# Designing a minibinder for 6-carboxy-5,6,7,8-tetrahydropterin synthase

The target was 6-carboxy-5,6,7,8-tetrahydropterin synthase from Leptospiraceae.

Target sequence: MFFREAGKFYIRIEERFESSHFLYKYFPDGSDEPIHGHSFKVEVYLSGKKNIGEDGISFDFLTSKKRLRALVAELDHILINEHSDFKKTNPTSENLARWFYSGLKESVHGAEGKVERIVIHEGPENLAFFEPAQG

Starting binder: REYSEIEGFESPEALRVTIQHVARRIPNPAIAAEMKELGLDFKGMSNAEAREVMEAAPDEIVAKAAALLYKHRDELRVAFGPYR

This is the structural model for those sequences.
Amino acid sequence: MFFREAGKFYIRIEERFESSHFLYKYFPDGSDEPIHGHSFKVEVYLSGKKNIGEDGISFDFLTSKKRLRALVAELDHILINEHSDFKKTNPTSENLARWFYSGLKESVHGAEGKVERIVIHEGPENLAFFEPAQG
Amino acid sequence: REYSEIEGFESPEALRVTIQHVARRIPNPAIAAEMKELGLDFKGMSNAEAREVMEAAPDEIVAKAAALLYKHRDELRVAFGPYR
């Protein structure tokens, strides 16, 4: 083996989508935002095996990438407020991050991986991220 | 350039998806008629069909639609500038 440094491996996968939304009761007077759109990017940080084997793979992200694409397809080019999970929950980047975590965790944890972090980019300059609780 | 009057819009794609969903929800029949004259009548279409119309629309048509919706933005509850 050529490389012998100790450490932890992380894998990042990502997808992009464009969607419209508005935030409920956003303004100080209690009114909603107008409908508007964003270019979103979702990044998923994963970990897997501590000690990688002969194949050199800590976590095989292809199945998780397929699952991520399926989740993105639920949101892509819709009005997110009309999605059943967002009718009573503000479709903020924070809540989108938790939504993606909830949708990915079973497939990742069933493949003996861990979702370490979800990052939602809302346009080119702003992001929110979610790290699941350890307990 | 066609979008220069709509300050701060995030991307052409974000603008197109905004038009897609606002155009389906225009209560004022005069405004709806103007959108229809641009070829942006989504009555009876699925989201996928409406998306295809918006993706096929020339930039000139998208710019005219955006300008129309921006002109009536308070009535229509639509925005193209920086919002959360």
């Amino acid at each position: 083996m050529f490389f012998r440094e100790a450490g932890k491996f992380y894998i990042r996968i990502e997808e992009r989508f464009e969607s419209s939304h508005f935030l409920y009761k956003y303004f100080p007077d209690g009114s909603d935002e107008p409908i508007h759109g964003h270019s979103f990017k979702v990044e998923v940080y994963l970990s897997g095996k501590k000690n990688i084997g002969e194949d050199g793979i800590s976590f095989d992200f292809l199945t998780s990438k397929k699952r991520l694409r399926a989740l993105v397809a639920e949101l892509d080019h819709i009005l997110i407020n009309e999605h059943s999970d967002f009718k009573k929950t503000n479709p903020t980047s924070e809540n989108l991050a938790r939504w993606f975590y909830s949708g990915l965790k079973e497939s990742v944890h069933g493949a003996e991986g861990k979702v370490e972090r979800i990052v939602i980019h809302e346009g080119p300059e702003n992001l929110a991220f979610f790290e699941p609780a350890q307990g | 350039r066609e979008y220069s009057e709509i300050e701060g819009f995030e991307s052409p794609e974000a603008l197109r998806v905004t038009i897609q969903h606002v155009a389906r929800r225009i209560p004022n029949p005069a405004i709806a008629a103007e959108m229809k004259e641009l070829g942006l009548d989504f009555k009876g279409m699925s989201n996928a069909e409406a998306r295809e119309v918006m993706e096929a629309a020339p930039d000139e048509i998208v710019a005219k639609a955006a300008a129309l919706l921006y002109k009536h933005r308070d009535e229509l509850r639509v925005a193209f500038g920086p919002y959360r």

Every structure here, and every gain, loss or lack of change, was estimated by computation rather than measured.

## Helix 2 and the contact loops

Mutant 1 changed the starting binder from E to R at position 10, S to T at position 11 and V to A at position 17. Predicted binding was far weaker. Originally, E10 had hydrogen-bonded to target H38 and the S39 backbone, S11 had bonded to target S39, and V17 had rested against target S19 and H77. The mutant could not be placed reliably, so the cause stayed unclear.

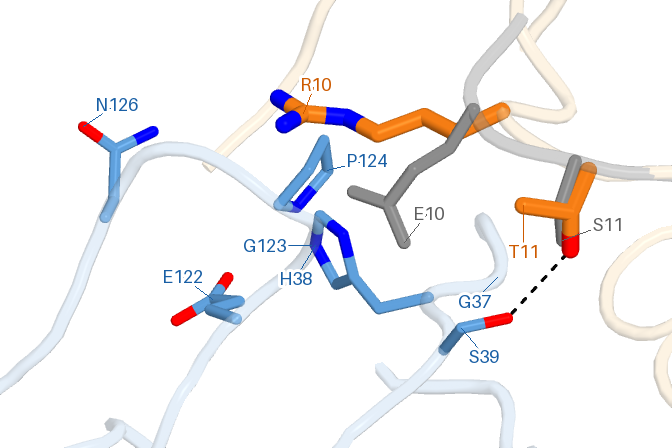
E to R at position 10 and S to T at position 11 near target H38 and S39, with old side chains gray, new ones orange and target residues blue. Only one of the repeated predictions is pictured each time, with dashes for its possible hydrogen bonds; the text follows the consensus of the predictions, so the two can differ.

Mutant 2 combined R to H at position 25, E to L at position 55 and Y to Q at position 83. Predicted affinity fell sharply. In the binder's tail, Y83 had lain against target F27, E33, P34 and H36, whereas glutamine reached only H36. Position 25 on helix 2 lost its salt bridge to target E82. Position 55 had hardly met the target, so those two losses were the likelier causes.

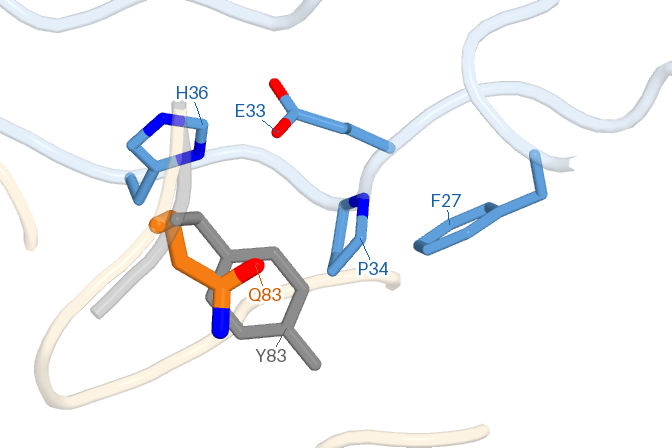
Y to Q at position 83, beside target F27, E33, P34 and H36.

Mutant 3, with E to Q at position 10, V to A at position 17 and R to Q at position 51, came out far behind the start in the prediction. It removed the acid facing target H38, trimmed a helix 2 contact and neutralized the helix 4 partner of target D76. No dependable structure emerged to show which mattered.

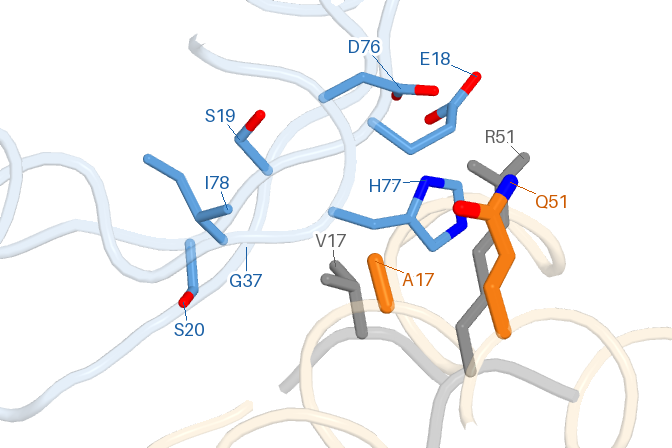
V to A at position 17 and R to Q at position 51, near target S19, D76 and H77.

Mutant 4 carried only R to K at position 77, and predicted binding was essentially unchanged. This loop residue lost a hydrogen bond to the backbone of target D32 but kept its main-chain bond with target I35, suggesting that the D32 bond was dispensable. The starting design remained the current lead.

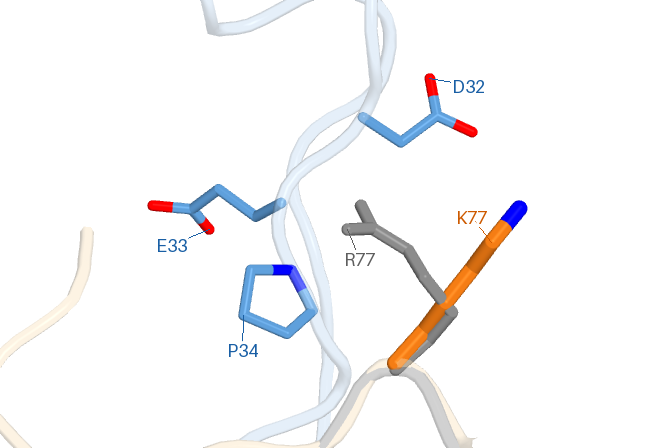
R to K at position 77, near target D32, E33 and P34.

Mutant 5 introduced Q to K at position 20, Y to F at position 83 and R to N at position 84. The set was predicted to destabilize the complex greatly. N84 still lay against target L23 and Y26 but lacked arginine's salt bridge to target E94, and F83 no longer reached target F27. New hydrogen bonds, including one from K20 to the target H77 backbone, apparently could not compensate.

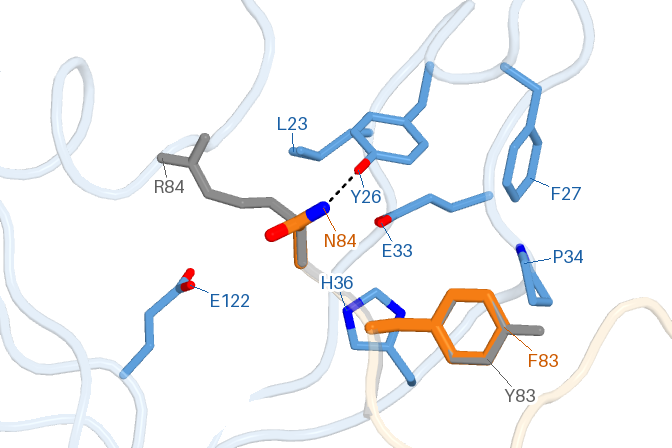
R to N at position 84 and Y to F at position 83, among target L23, Y26, F27 and H36.

Mutant 6 had E to Q at position 13, R to Q at position 25 and R to F at position 51, and predicted affinity dropped steeply. Q13 stayed against target E18 and F51 against target H77, but the salt bridges to target E82 and D76 disappeared. Leaving those acids without partners was a plausible cause.

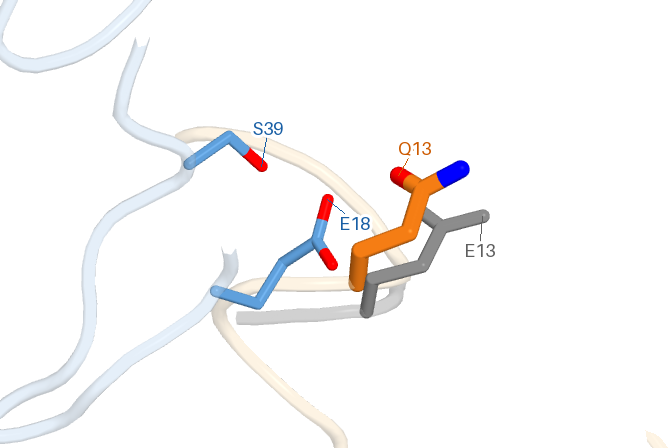
E to Q at position 13, near target E18 and S39.

Mutant 7 brought together E to D at position 10, H to S at position 21 and R to K at position 77. Predicted binding was stronger, and it became the current lead. The shorter D10 kept glutamate's contacts, settled against target S39 and added a hydrogen bond to the target G123 backbone. S21 left target H77, I78 and L79 to bond with target S20, while binder Q20 took over the H77 backbone bond. Since K77 alone had been neutral, the gain probably came from position 10, position 21 or both.

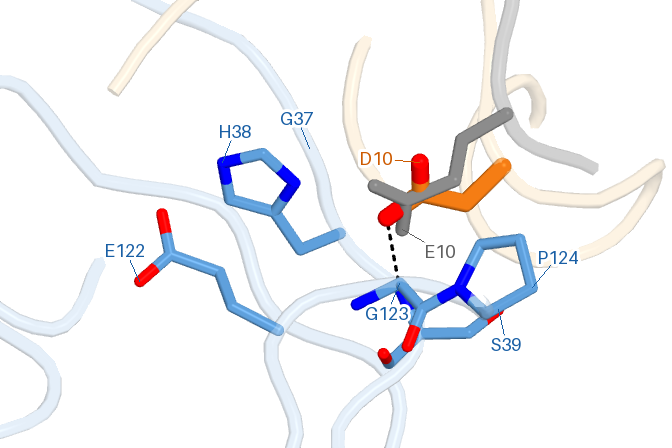
E to D at position 10, beside target H38, S39, G123 and P124.

## The C-terminal tail and the start of helix 2

Mutant 8 added S to Q at position 11, A to Q at position 14 and R to Y at position 84. It fell far behind the current lead in the prediction. R84 had paired with target E94 and used its backbone to bond with target H21, E33, H36 and H38, but tyrosine held none of these. The binder shifted, with its R1 taking over some of those bonds, and Q11 lost hold of target S39.

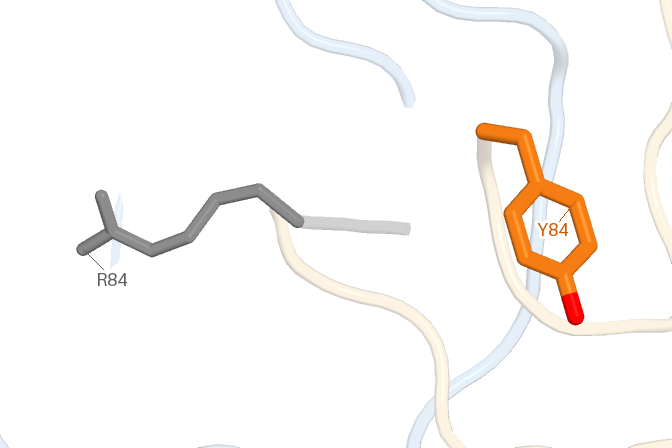
R to Y at position 84, with the earlier binder overlaid on the new pose.

Mutant 9 made one mutation, A to G at position 79. Predicted affinity rose, and G79 was carried forward. Glycine kept the main-chain bond with target I35 but gave up contact with target P34, and binder Y83 lost a backbone bond to target H38. These losses did not explain the gain, though glycine's flexibility may have eased strain in the loop.

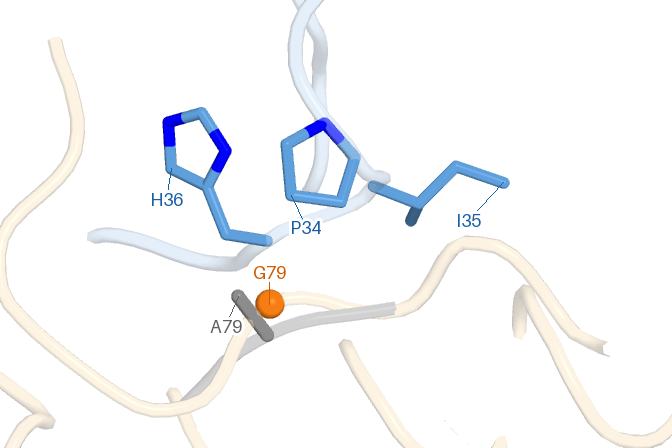
A to G at position 79, alongside target P34, I35 and H36.

In mutant 10, A to S at position 14, S to L at position 21 and R to N at position 84 made predicted binding much weaker. S14 gained contacts with target E18 and G37, and L21 traded the bond to target S20 for packing against target H77, I78 and L79. As in mutant 5, asparagine held the tail in place without the target E94 salt bridge, making that loss a recurring suspect.

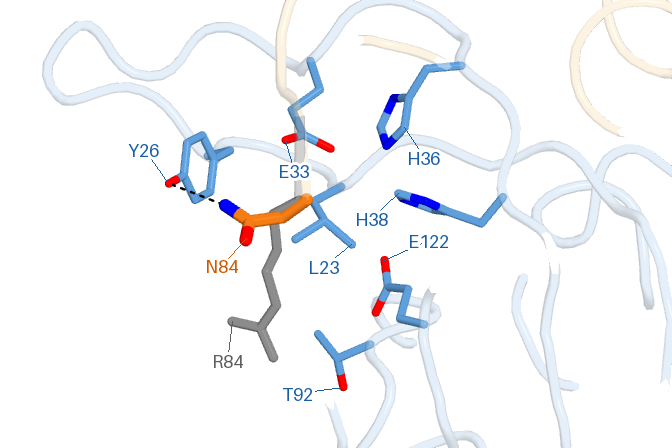
R to N at position 84, among target L23, Y26, E33 and H38.

Mutant 11 contained E to I at position 13, R to H at position 51 and R to L at position 84. A large fall in predicted affinity followed. I13 removed a like-charge pairing with target E18, but H51 lost the salt bridge to target D76 and L84 made no lasting contact. The binder shifted and its R1 again moved in, suggesting that a hydrophobic side chain could not secure the tail.

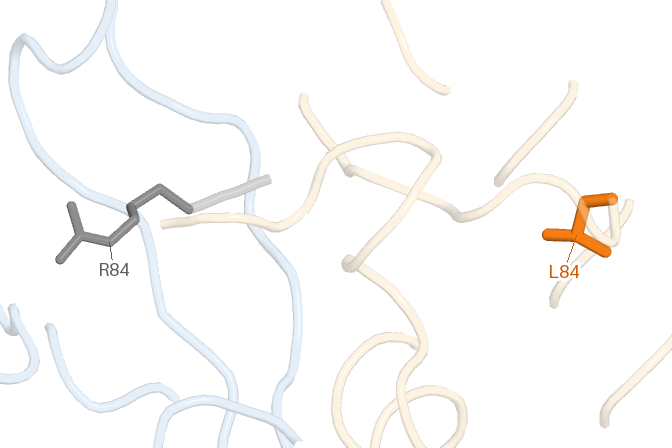
R to L at position 84, with the earlier binder superimposed on the new pose.

Mutant 12 changed D to Q at position 10, A to F at position 14 and G to S at position 79, and came out behind in the prediction. F14 reached target E18 and G37, and S79 regained target P34. However, Q10 lost aspartate's whole network with target H38, S39, G123 and P124, which probably outweighed those additions.

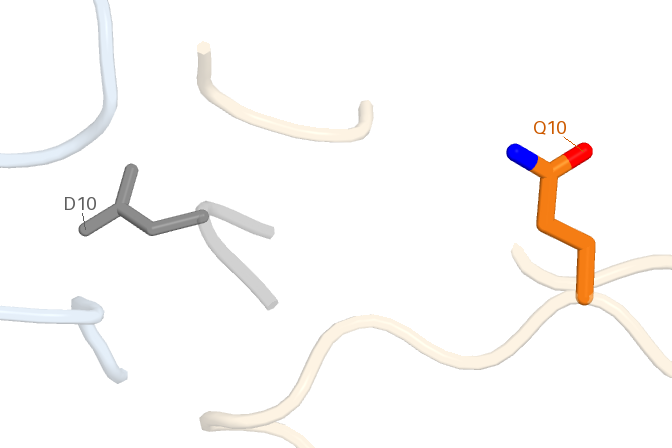
D to Q at position 10, with the earlier binder laid over the new pose.

## The target loops around H36 and H77

Mutant 13 combined V to N at position 17, N to T at position 47 and Y to W at position 83. Together they were predicted to destabilize the complex severely. On helix 4, T47 lost the hydrogen bond to the target H77 backbone and only grazed target I78. The bulkier W83 missed target E33. N17 gained a bond to target S20, although burying a polar group in place of valine may have carried a cost.

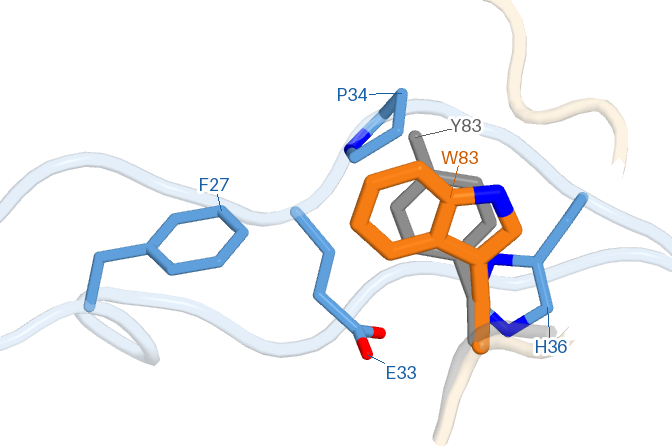
Y to W at position 83, near target F27, E33, P34 and H36.

With R to I at position 25, K to F at position 77 and G to K at position 79, mutant 14 had far weaker predicted binding. Both loop residues kept their main-chain bonds with target I35 and added contact with target P34. I25 lost its hold on target L79 and E82, though binder R24 picked up the acid, and binder Y83 slipped from target F27. Giving up the favorable glycine may also have contributed.

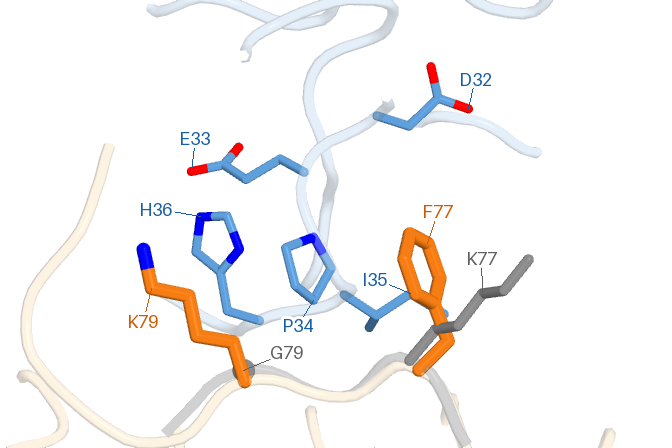
G to K at position 79 and K to F at position 77, along target D32 through H36.

Mutant 15 carried A to L at position 14, N to L at position 47 and R to S at position 51. Predicted affinity fell a long way. Helix 4 lost both its bond to the target H77 backbone and its salt bridge to target D76. L14 rested on target G37 and H38, while binder D10 lost its bonds to target H38 and S39, perhaps crowded by the leucine.

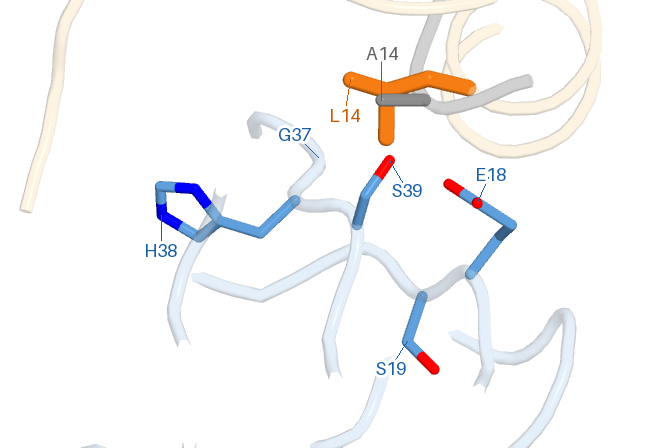
A to L at position 14, near target E18, G37 and H38.

Mutant 16 introduced E to Q at position 13, A to Y at position 14 and Y to F at position 83. Predicted binding weakened. F83 retained tyrosine's packing partners, and Q13 relieved the like-charge pairing with target E18. Yet binder D10 again lost its bonds to target H38 and S39, consistent with bulk at position 14 disturbing the neighboring loop.

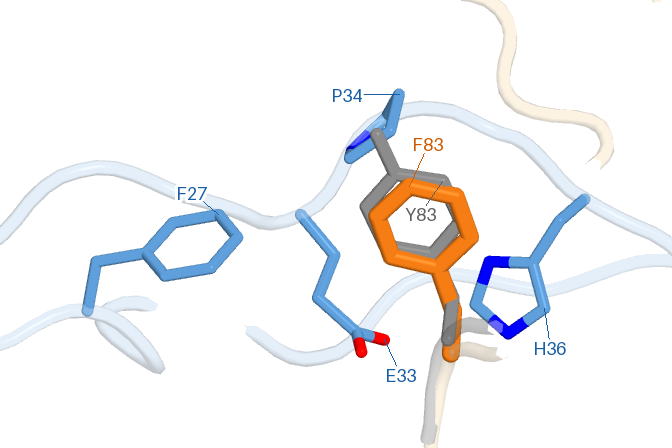
Y to F at position 83, beside target F27, E33, P34 and H36.

Mutant 17 had A to S at position 14, R to H at position 25 and F to I at position 42. It came out ahead in the prediction and became the current lead. The small S14 touched target G37 and H38 and bonded through its backbone to target E18, without displacing binder D10. H25 hydrogen-bonded to target E82, unlike in mutant 2, while binder R24 supplied the salt bridge. Binder N47 lost its bond to target H77, and I42 made no persistent target contact. No single mutation could be credited.

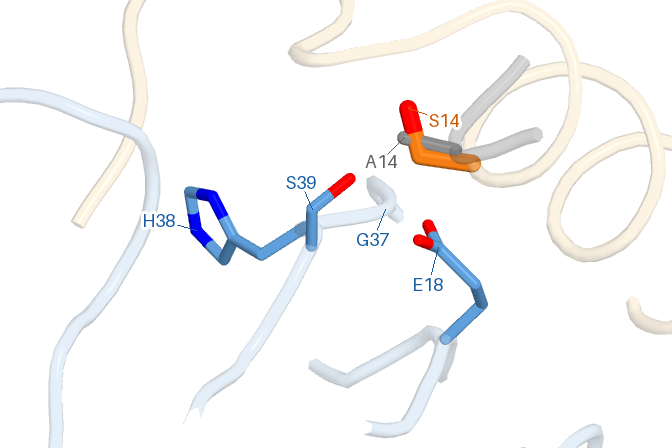
A to S at position 14, near target E18, G37, H38 and S39.

Mutant 18 changed D to F at position 10, Y to F at position 83 and R to E at position 84. Predicted binding was much weaker. Neither phenylalanine held on to the target, and E84 only brushed target P34. The reversed charge was probably unwelcome near target E33 and E94, though its effect could not be separated from the others.

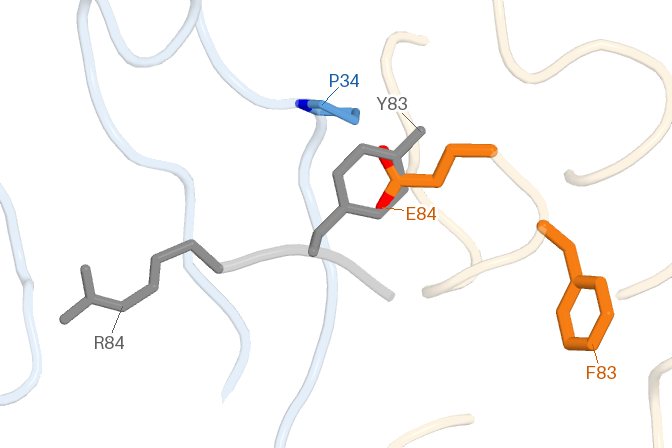
R to E at position 84 and Y to F at position 83 near target P34, with the earlier binder overlaid on the new pose.

## The whole interface

Mutant 17 was the best design overall, with a confidently modelled interface and far stronger predicted binding than the start. It inherited D10, S21 and K77 from mutant 7 and G79 from mutant 9, and added S14, H25 and I42.

Final binder: REYSEIEGFDSPESLRVTIQSVARHIPNPAIAAEMKELGLDIKGMSNAEAREVMEAAPDEIVAKAAALLYKHRDELKVGFGPYR

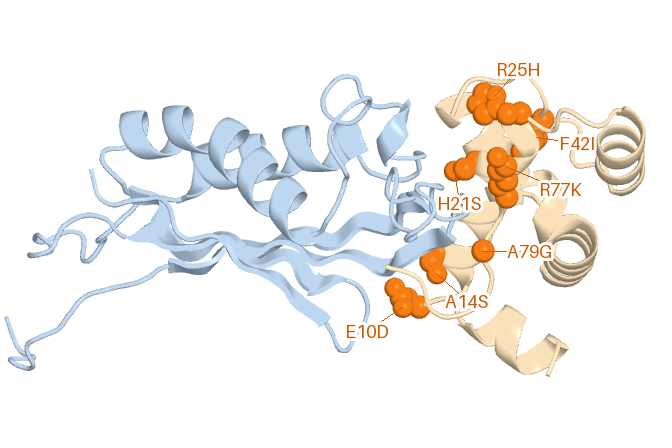
The final complex, with the target pale blue, the binder pale orange and side chains that differ from the start shown as orange spheres.

The predictions favored a short acid at binder position 10, facing target H38 and S39, with a small residue nearby at position 14. Along helix 2, they favored a combination of valine at 17 against target S19 and H77, serine at 21 bonding to target S20, and positively charged or hydrogen-bonding partners for target E82 at 24 and 25. On helix 4, they favored arginine at 51 opposite target D76.

In the tail, binder positions 77 and 79 held target I35 through their backbones, with arginine or lysine serving at 77 and glycine preferred at 79. The favored ending was tyrosine at 83 against target F27, P34 and H36, then arginine at 84 paired with target E94. The predictions argued against removing the acid at 10, adding bulk at 14, or replacing binder R51, Y83 or R84, although each of these warnings rested on mutants with several mutations at once.